Editing a nanobody against a Synechococcales cAMP phosphodiesterase

The target was a cAMP phosphodiesterase from Synechococcales, possibly a single domain of it: MALPLLLAGGAAQAAPATQAEMNLYTRIAAVNVCISRTAGVDFDKSVAIAGETIAQLIQGQHQGQIQQVPGKTLTIEELRKGSINSAVLGAAEICPKSVPPEVMKKVEAALKQAGAKAPAPSK

The starting binder was a nanobody, numbered sequentially along its chain: QVQLQESGGGLVQAGGSLRLSCAASGTLFFTLGDGWYRQAPGKERELVASITSSGSTKYADSVKGRFTISRDNAKNTVYLQMNSLKPEDTAVYYCAVVAGKDFLSLELNMYWGQGTQVTVSS

Structure prediction before any mutation:
């Protein structure tokens, strides 16, 4: 018996994060912001912490790859930016009163612009 | 390319039930929410029900207590259970999704399905 049957490390070559995994990570980040805000952490620090947590997770677990950006390994800086943006959008949905008014205005403007660019189909 | 496909519409007698489904395909970034809208002939489209990514729901007053929105995240599908249907519920029903345009920006897109006809006979 030269080697144990259990192979360590091989399965750690994780596939890109699936859309379902990214949805879960985004929800976790947003809830973390809301909890941090309730604990008295300022908003900028709250989103930086939540965004860094998710960025490190994607880098470590998925080697910087997500299915929604096929064929690209995202840099840690890109992961931070995208994860922070996701946390902001999620917090605006879950705990809008904990989000600074100027940030809420940006989110609301983005929603209005999205509605204007994609007119409803007619039948 | 994101595509939304509604199913489950049809003809039903007043008092009956239908369950609408909306399946999303293609690449969606962080979804903020899903909604069902309806448009009757000669009328403006109206929001019927919405559900956020956190599970919070809202309903039009005209459907409260009769319609239920839900989401199956594993199937990337949103549902509208319609009970106690009335002739006034006759319309084309559309699903819509608000989601991020890409991973890096705060830009958002709104995506629409093609619609499914619901007809409630008296």
């Amino acid at each position: 018996m030269a080697l144990p049957l259990l192979l360590a490390g091989g399965a750690a070559q994780a596939a890109p994060a699936t859309q379902a995994e990214m949805n879960l990570y985004t929800r976790i980040a947003a809830v973390n912001v809301c909890i941090s805000r309730t604990a008295g952490v300022d908003f900028d620090k709250s989103v930086a912490i939540a965004g860094e947590t998710i960025a490190q997770l994607i880098q470590g677990q998925h080697q910087g790859q997500i299915q929604q950006v096929p064929g690209k390994t995202l840099t840690i800086e890109e992961l931070r930016k995208g994860s922070i943006n996701s946390a902001v959008l999620g917090a605006a949905e879950i705990c809008p009163k904990s989000v600074p008014p100027e940030v809420m205005k940006k989110v609301e403007a983005a929603l209005k612009q999205a509605g204007a660019k994609a007119p409803a189909p007619s039948k | 390319q994101v595509q939304l496909q509604e199913s489950g519409g049809g003809l039903v007698q007043a008092g009956g039930s239908l369950r609408l489904s909306c399946a999303a395909s293609g690449t969606l970034f962080f979804t903020l929410g899903d909604g069902w809208y309806r448009q009757a002939p000669g009328k403006e489209r109206e929001l019927v029900a919405s559900i956020t990514s956190s599970g919070s729901t809202k309903y039009a007053d005209s459907v409260k207590g009769r319609f239920t929105i839900s989401r199956d995240n594993a199937k990337n599908t949103v549902y509208l259970q319609m009970n106690s249907l009335k002739p006034e519920d006759t319309a084309v029903y559309y699903c819509a999704v608000v989601a991020g345009k890409d991973f890096l920006s705060l830009e958002l897109n709104m995506y629409w399905g093609q619609g499914t006809q619901v007809t409630v006979s008296s």

All structures and binding effects described here were inferred by computation, and none was measured.

In the first round, L32D was swapped into the starting design and was predicted to impair binding severely. Binder Leu32, in CDR1, had rested against target Leu89, and with aspartate there the complex could not be modelled reliably. A charge beside that hydrophobic side chain was probably costly. The edit was dropped.

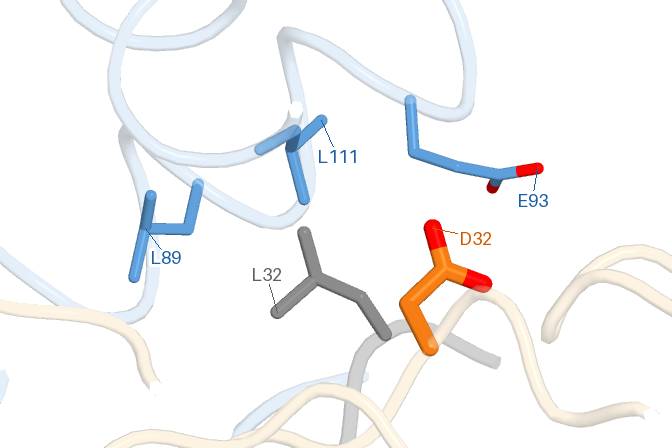
L32D is shown with the old side chain in gray, the new one in orange, and target Leu89, Glu93 and Leu111 in blue. Dashes in these pictures mark polar contacts in a single prediction; the text goes by what most predictions agree on, which may be fewer bonds.

G100R was evaluated next, and the prediction was strongly favorable. Binder Gly100, in CDR3, had made no lasting contact, whereas arginine lay against target Asn85 and Leu89 and hydrogen-bonded to Ser86. Its long stem and polar tip seemed to suit a helix bearing both hydrophobic and polar groups. This variant became the working design.

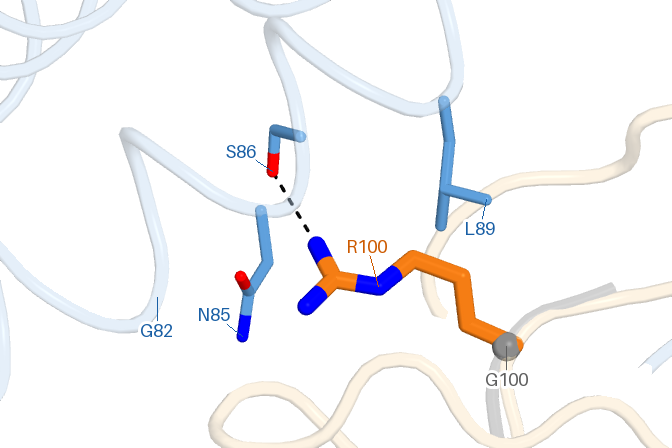
G100R is shown with target Gly82, Asn85, Ser86 and Leu89.

With S56T+F103W+L104V, the binder was predicted to bind more tightly. Binder Phe103 had occupied a pocket formed by target Met22, Ile66, Leu74, Leu79 and Gly82. Tryptophan gave up Leu79 but reached Thr26, Ile58 and Ser83, and hydrogen-bonded to the backbone of target Glu78. Binder Val104 preserved leucine's contacts with target Glu78 and Asn85, while binder Thr56 only grazed target Glu93. The larger ring was the likeliest source of the gain, though it was not tested alone. All three edits were kept.

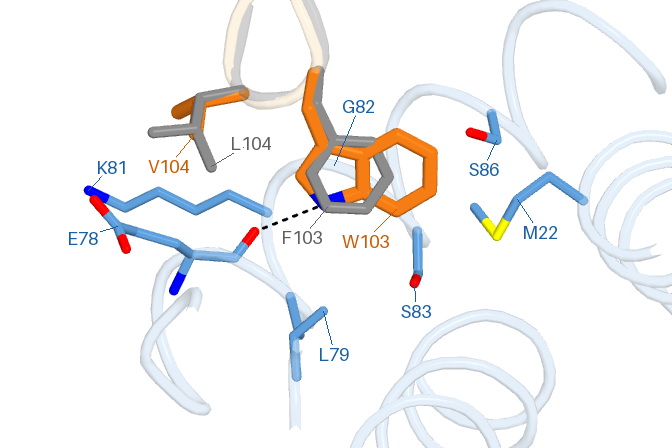
F103W+L104V is shown with target Met22, Glu78, Gly82 and Ser83.

Introduced into the working design, L32V+W103F+L106M weakened predicted binding. Restoring binder Phe103 removed the contacts with target Thr26 and Ile58, along with the bond to Glu78, which a phenyl ring cannot donate. Binder Val32 was peripheral, and binder Met106 exchanged target Lys106 for Val88. The result fitted a preference for tryptophan in the pocket, and the set was discarded.

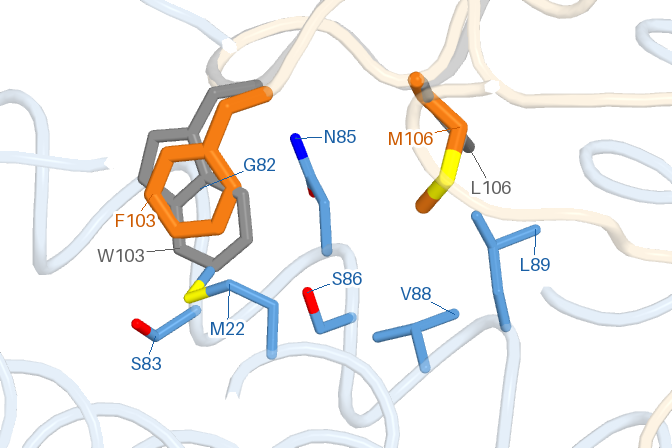
W103F+L106M is shown with target Met22, Gly82, Asn85 and Leu89.

L106M was then evaluated alone, and its computed effect was about neutral. Methionine lost target Lys106 but covered Asn85 and Leu89 as leucine had, suggesting that the preceding loss owed more to the other two edits. The working design retained leucine.

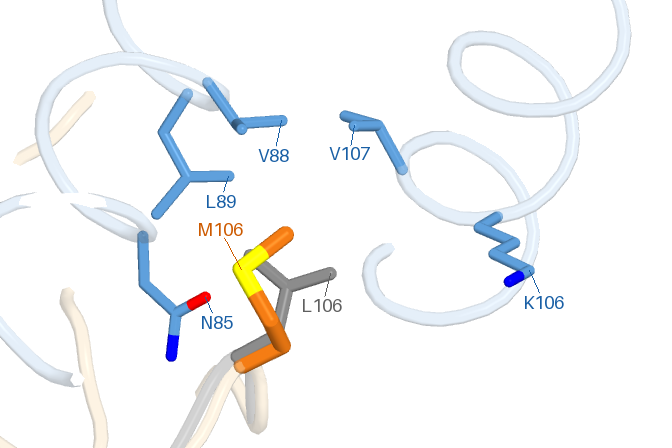
L106M is shown with target Asn85, Val88, Leu89 and Lys106.

With L28I+F29Y+L106I, the modelled binder appeared to bind less tightly. Binder Tyr29 kept phenylalanine's contact with target Gln68 but lost Val69, binder Ile106 lost target Lys106, and binder residue 28 remained marginal. Contacts with target Arg27 and Ala120 also disappeared elsewhere. No single edit could be blamed, and none was kept.

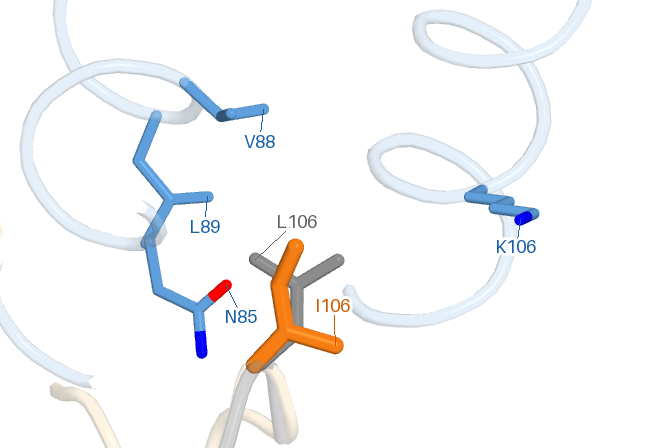
L106I is shown with target Asn85, Leu89 and Lys106.

Swapped into the working design, R100Q+W103Q+V104Y greatly impaired predicted binding. Binder Gln100 still bonded to target Ser86 but lacked the bond that arginine by then made to the Gly82 backbone. Binder Gln103 touched only target Ile66, leaving most of the pocket unused. Binder Tyr104 added contact with target Leu74, apparently too little to compensate. The edits were rejected.

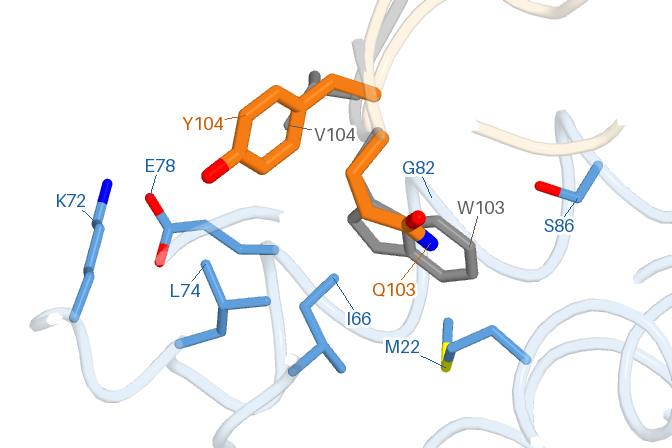
W103Q+V104Y is shown with target Met22, Ile66, Leu74 and Glu78.

F30H+R100Q+L106Y was assessed, and the prediction was strongly unfavorable. Binder residue 30 shifted from target Met22 and Gln68 to Ser86 and Leu89, while binder Gln100 made neither of arginine's hydrogen bonds. Binder Tyr106 lost target Leu89 and Lys106, and CDR2 lost its bonds to target Glu93. The disturbance seemed to spread across all three loops, and the working design stood.

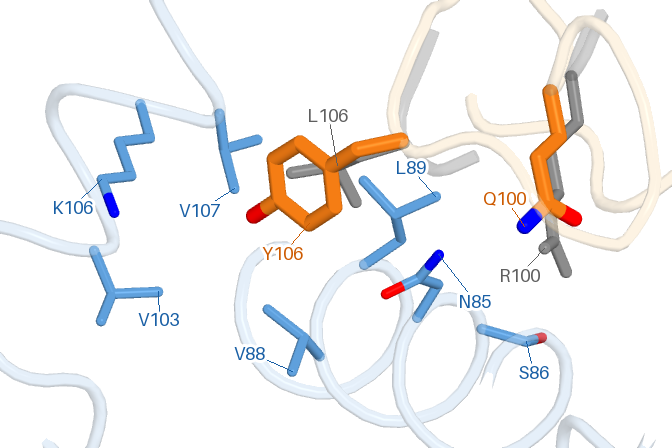
R100Q+L106Y is shown with target Asn85, Ser86, Val88 and Leu89.

With F29S+E107M+L108E, the binder was expected to bind far less tightly. No dependable model of the complex emerged. Binder Phe29 had covered target Gln68 and Val69, binder Leu108 had lain on target Ala110 and Leu111, and binder Glu107 had only brushed target Lys117. Removing a ring and charging a hydrophobic contact were both plausible causes. The set was dropped.

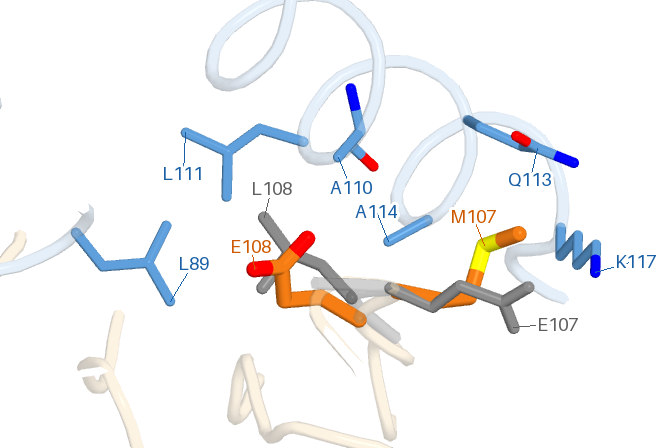
E107M+L108E is shown with target Ala110, Leu111 and Lys117.

Placed in the working design, S54N+W103H+L106N sharply reduced computed binding. Binder Asn54 lost serine's hydrogen bond to target Glu93, and the bond from binder Thr52 went too. Binder His103 reached only target Ile66, Leu74 and Gly82, and binder Asn106 no longer covered target Leu89. The more polar CDR3 residues probably matched these surfaces poorly. Nothing was carried forward.

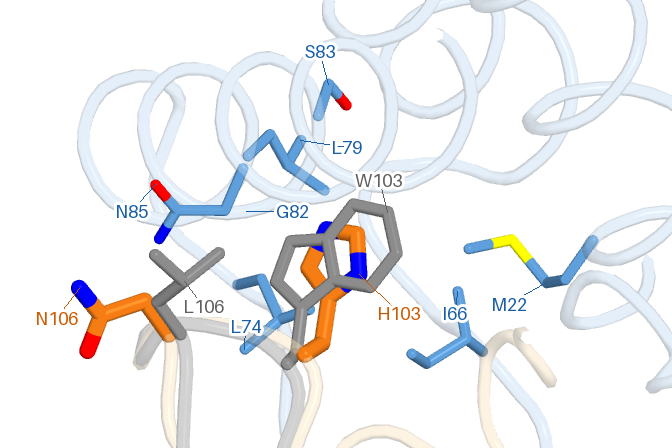
W103H+L106N is shown with target Ile66, Leu74, Gly82 and Asn85.

L28I+F29P+L108F was evaluated, and the predicted effect was favorable. Binder Phe108 kept target Ala110 and Leu111 and extended to Leu89, bridging hydrophobic residues distant in sequence. Binder Pro29 traded phenylalanine's packing for a backbone hydrogen bond to target Gln68, while binder Phe30 settled onto target Ile66 and Val69. Binder Ile28 stayed peripheral, and framework Asn76 gained a bond to target Gln19. Either loop could have supplied the gain, which came despite lost contacts with target Thr26, Arg27 and Ala114. All three edits entered the working design.

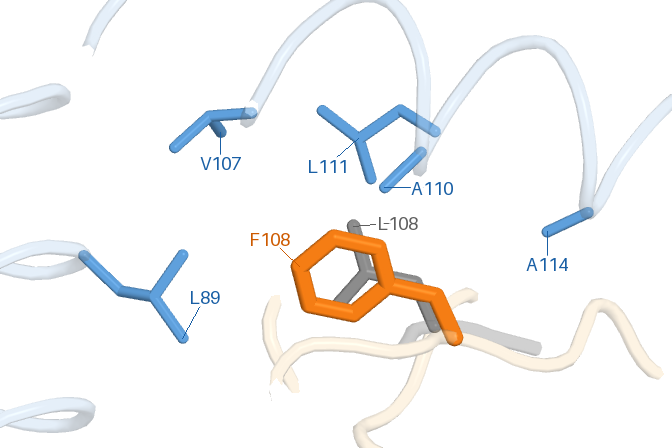
L108F is shown with target Leu89, Ala110 and Leu111.

With P29I, the binder was predicted to hold the target less tightly. Isoleucine lay against target Gln68 without proline's backbone bond, although binder Phe30 acquired one to the same residue. Since the bond merely moved, proline's advantage may have lain in restraining the loop. Proline stayed.

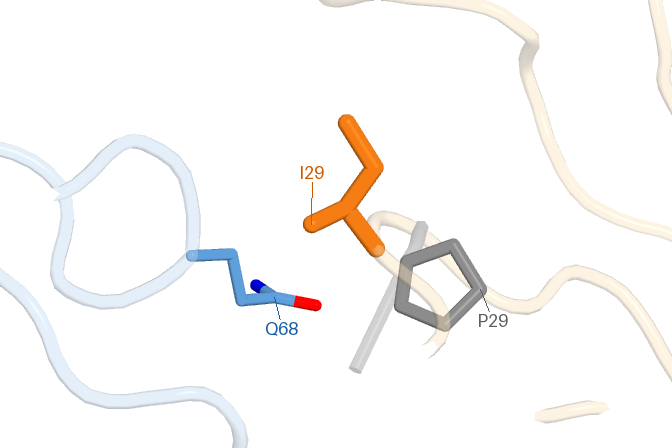
P29I is shown with target Gln68.

Swapped into the working design, W103G+V104Y+M110I severely impaired predicted binding, and the binder could no longer be placed with confidence. Binder Val104 had rested on target Glu78 and Lys81, and binder Met110 had hardly engaged the target. Glycine removed the entire pocket-filling side chain of binder Trp103, the most probable cause. The edits were discarded.

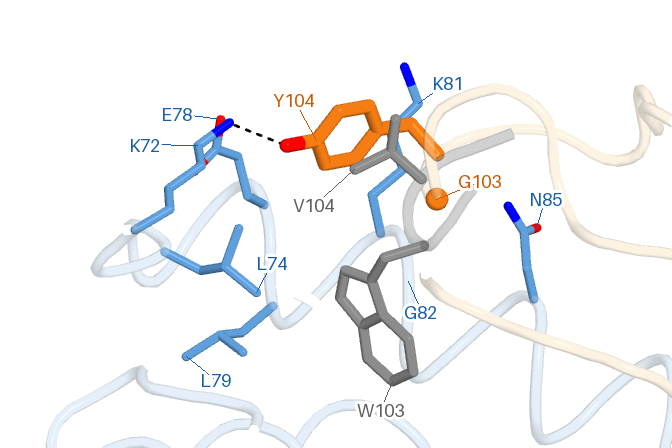
W103G+V104Y is shown with target Leu74, Glu78, Lys81 and Gly82.

I28V+F108P+N109H was assessed, and the computed effect was strongly unfavorable. Binder Pro108 retained target Ala110 and Leu111 but lost Leu89, and may also have distorted CDR3. Binder residues 28 and 109 made little contact before or after, yet the hydrogen bonds to target Gln68 and Gln19 vanished elsewhere. The working design was unchanged.

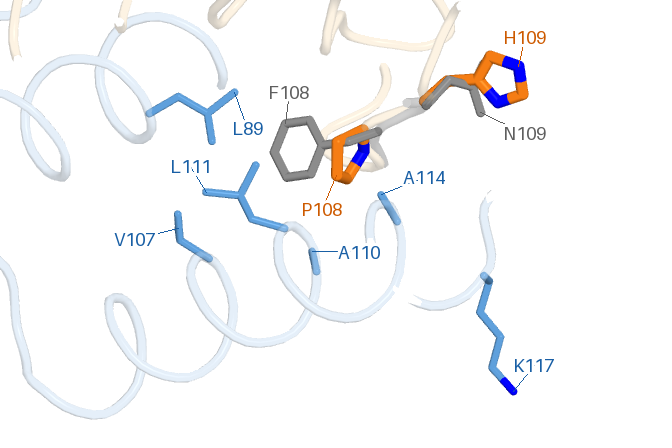
F108P+N109H is shown with target Leu89, Ala110, Leu111 and Ala114.

With V98P, modelled binding was weaker. Both side chains only skimmed target Leu111, so local contacts did not explain the result. Binder Pro29 and Asn76 lost their hydrogen bonds as other contacts formed, hinting at an indirect effect on loop shape. Valine was retained.

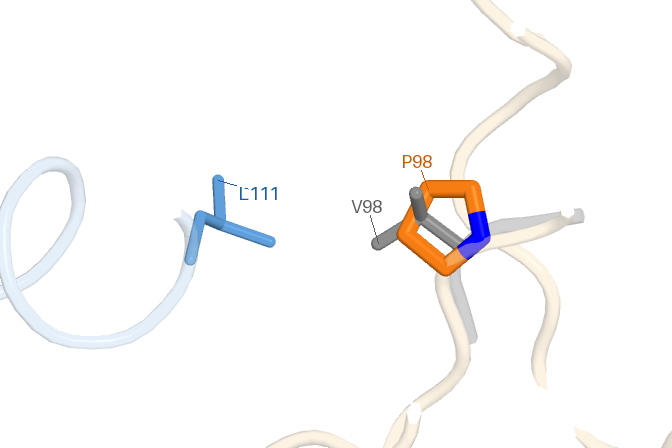
V98P is shown with target Leu111.

Introduced together, S53E+V104R+S105Q lowered predicted binding. Binder Arg104 formed a salt bridge with target Glu78 but approached the like charge of target Lys72, and binder Trp103 exchanged its bond to the Glu78 backbone for one to target Ser86. Binder Glu53 gained a bond to target Asn23, while binder Gln105 remained marginal. Repulsion and a shifted tryptophan may have outweighed the new polar contacts. The set was not kept.

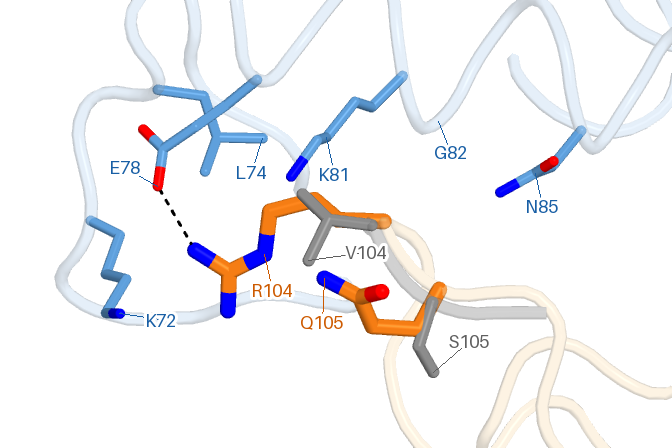
V104R+S105Q is shown with target Lys72, Glu78, Lys81 and Asn85.

T52E+R100F+W103F was evaluated, and the prediction was strongly unfavorable, with no reliable bound arrangement. Binder Thr52 had hydrogen-bonded to target Glu93, which a glutamate would be expected to repel. Neither phenylalanine side chain could reproduce the former CDR3 bonds to target Glu78, Gly82 and Ser86. These possible causes could not be separated, and the edits were dropped.

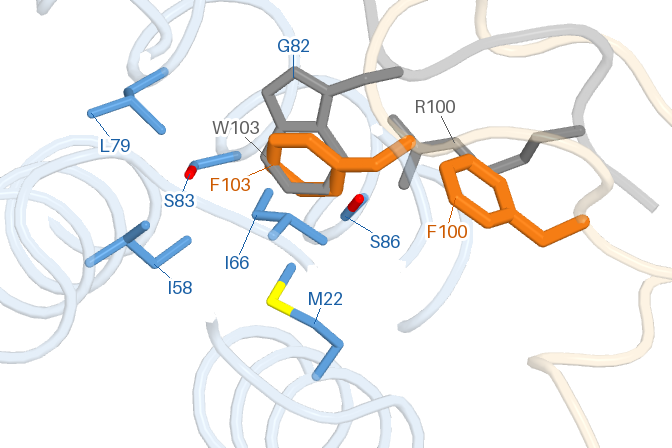
R100F+W103F is shown with target Met22, Ile58, Gly82 and Ser86.

With N109D, the binder was predicted to bind about as tightly as before. Asparagine and aspartate each made only glancing contact with target Ala114, so the added charge probably had little to act on. Asparagine was retained.

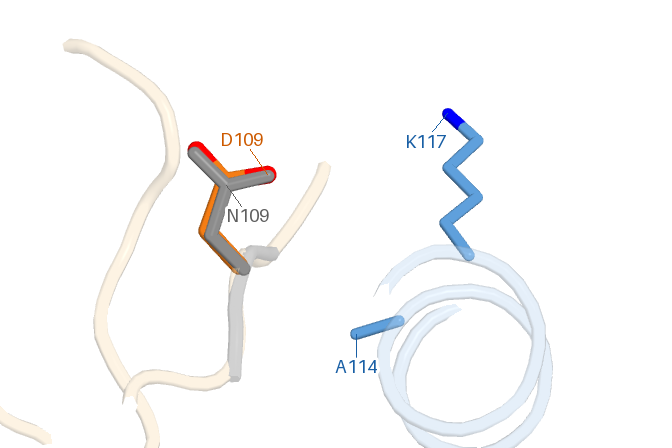
N109D is shown with target Ala114 and Lys117.

The best design overall carried L28I+F29P+S56T+G100R+F103W+L104V+L108F. It was predicted to bind far better than the starting nanobody, through a confidently modelled interface.

Its sequence was: QVQLQESGGGLVQAGGSLRLSCAASGTIPFTLGDGWYRQAPGKERELVASITSSGTTKYADSVKGRFTISRDNAKNTVYLQMNSLKPEDTAVYYCAVVARKDWVSLEFNMYWGQGTQVTVSS

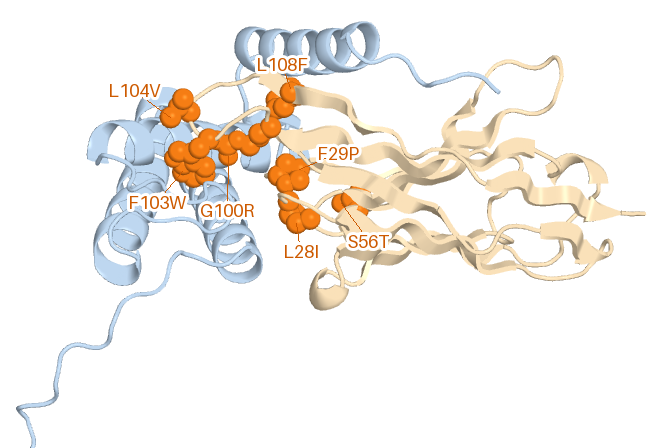
The whole final complex is shown with the target in pale blue, the binder in pale orange, and side chains that differ from the start as orange spheres.

The predictions favored a binder anchored through CDR3. Arginine at binder position 100, bonding to target Gly82 and Ser86 while lying on Leu89, had the clearest support. Position 103 appeared to need tryptophan, which filled the pocket around target Met22, Ile58, Ile66 and Leu74 and bonded to the Glu78 backbone. The favored binder also had a compact valine at 104, leucine or methionine at 106, and phenylalanine at 108 spanning target Leu89, Ala110 and Leu111, although positions 103, 104 and 108 were only ever edited alongside others.

Around that core, the models favored binder Pro29 and Phe30 against the target loop containing Gln68, and the small hydroxyl side chains of binder Thr52 and Ser54 facing target Glu93. Framework Trp112, never edited, lay along target Ala118 to Pro121. The predictions argued against acidic residues at binder positions 32, 52 and 108, smaller residues at 103, a positive charge near target Lys72, and proline at binder positions 98 and 108. Of these warnings, only those for Asp32 and Pro98 rested on single edits.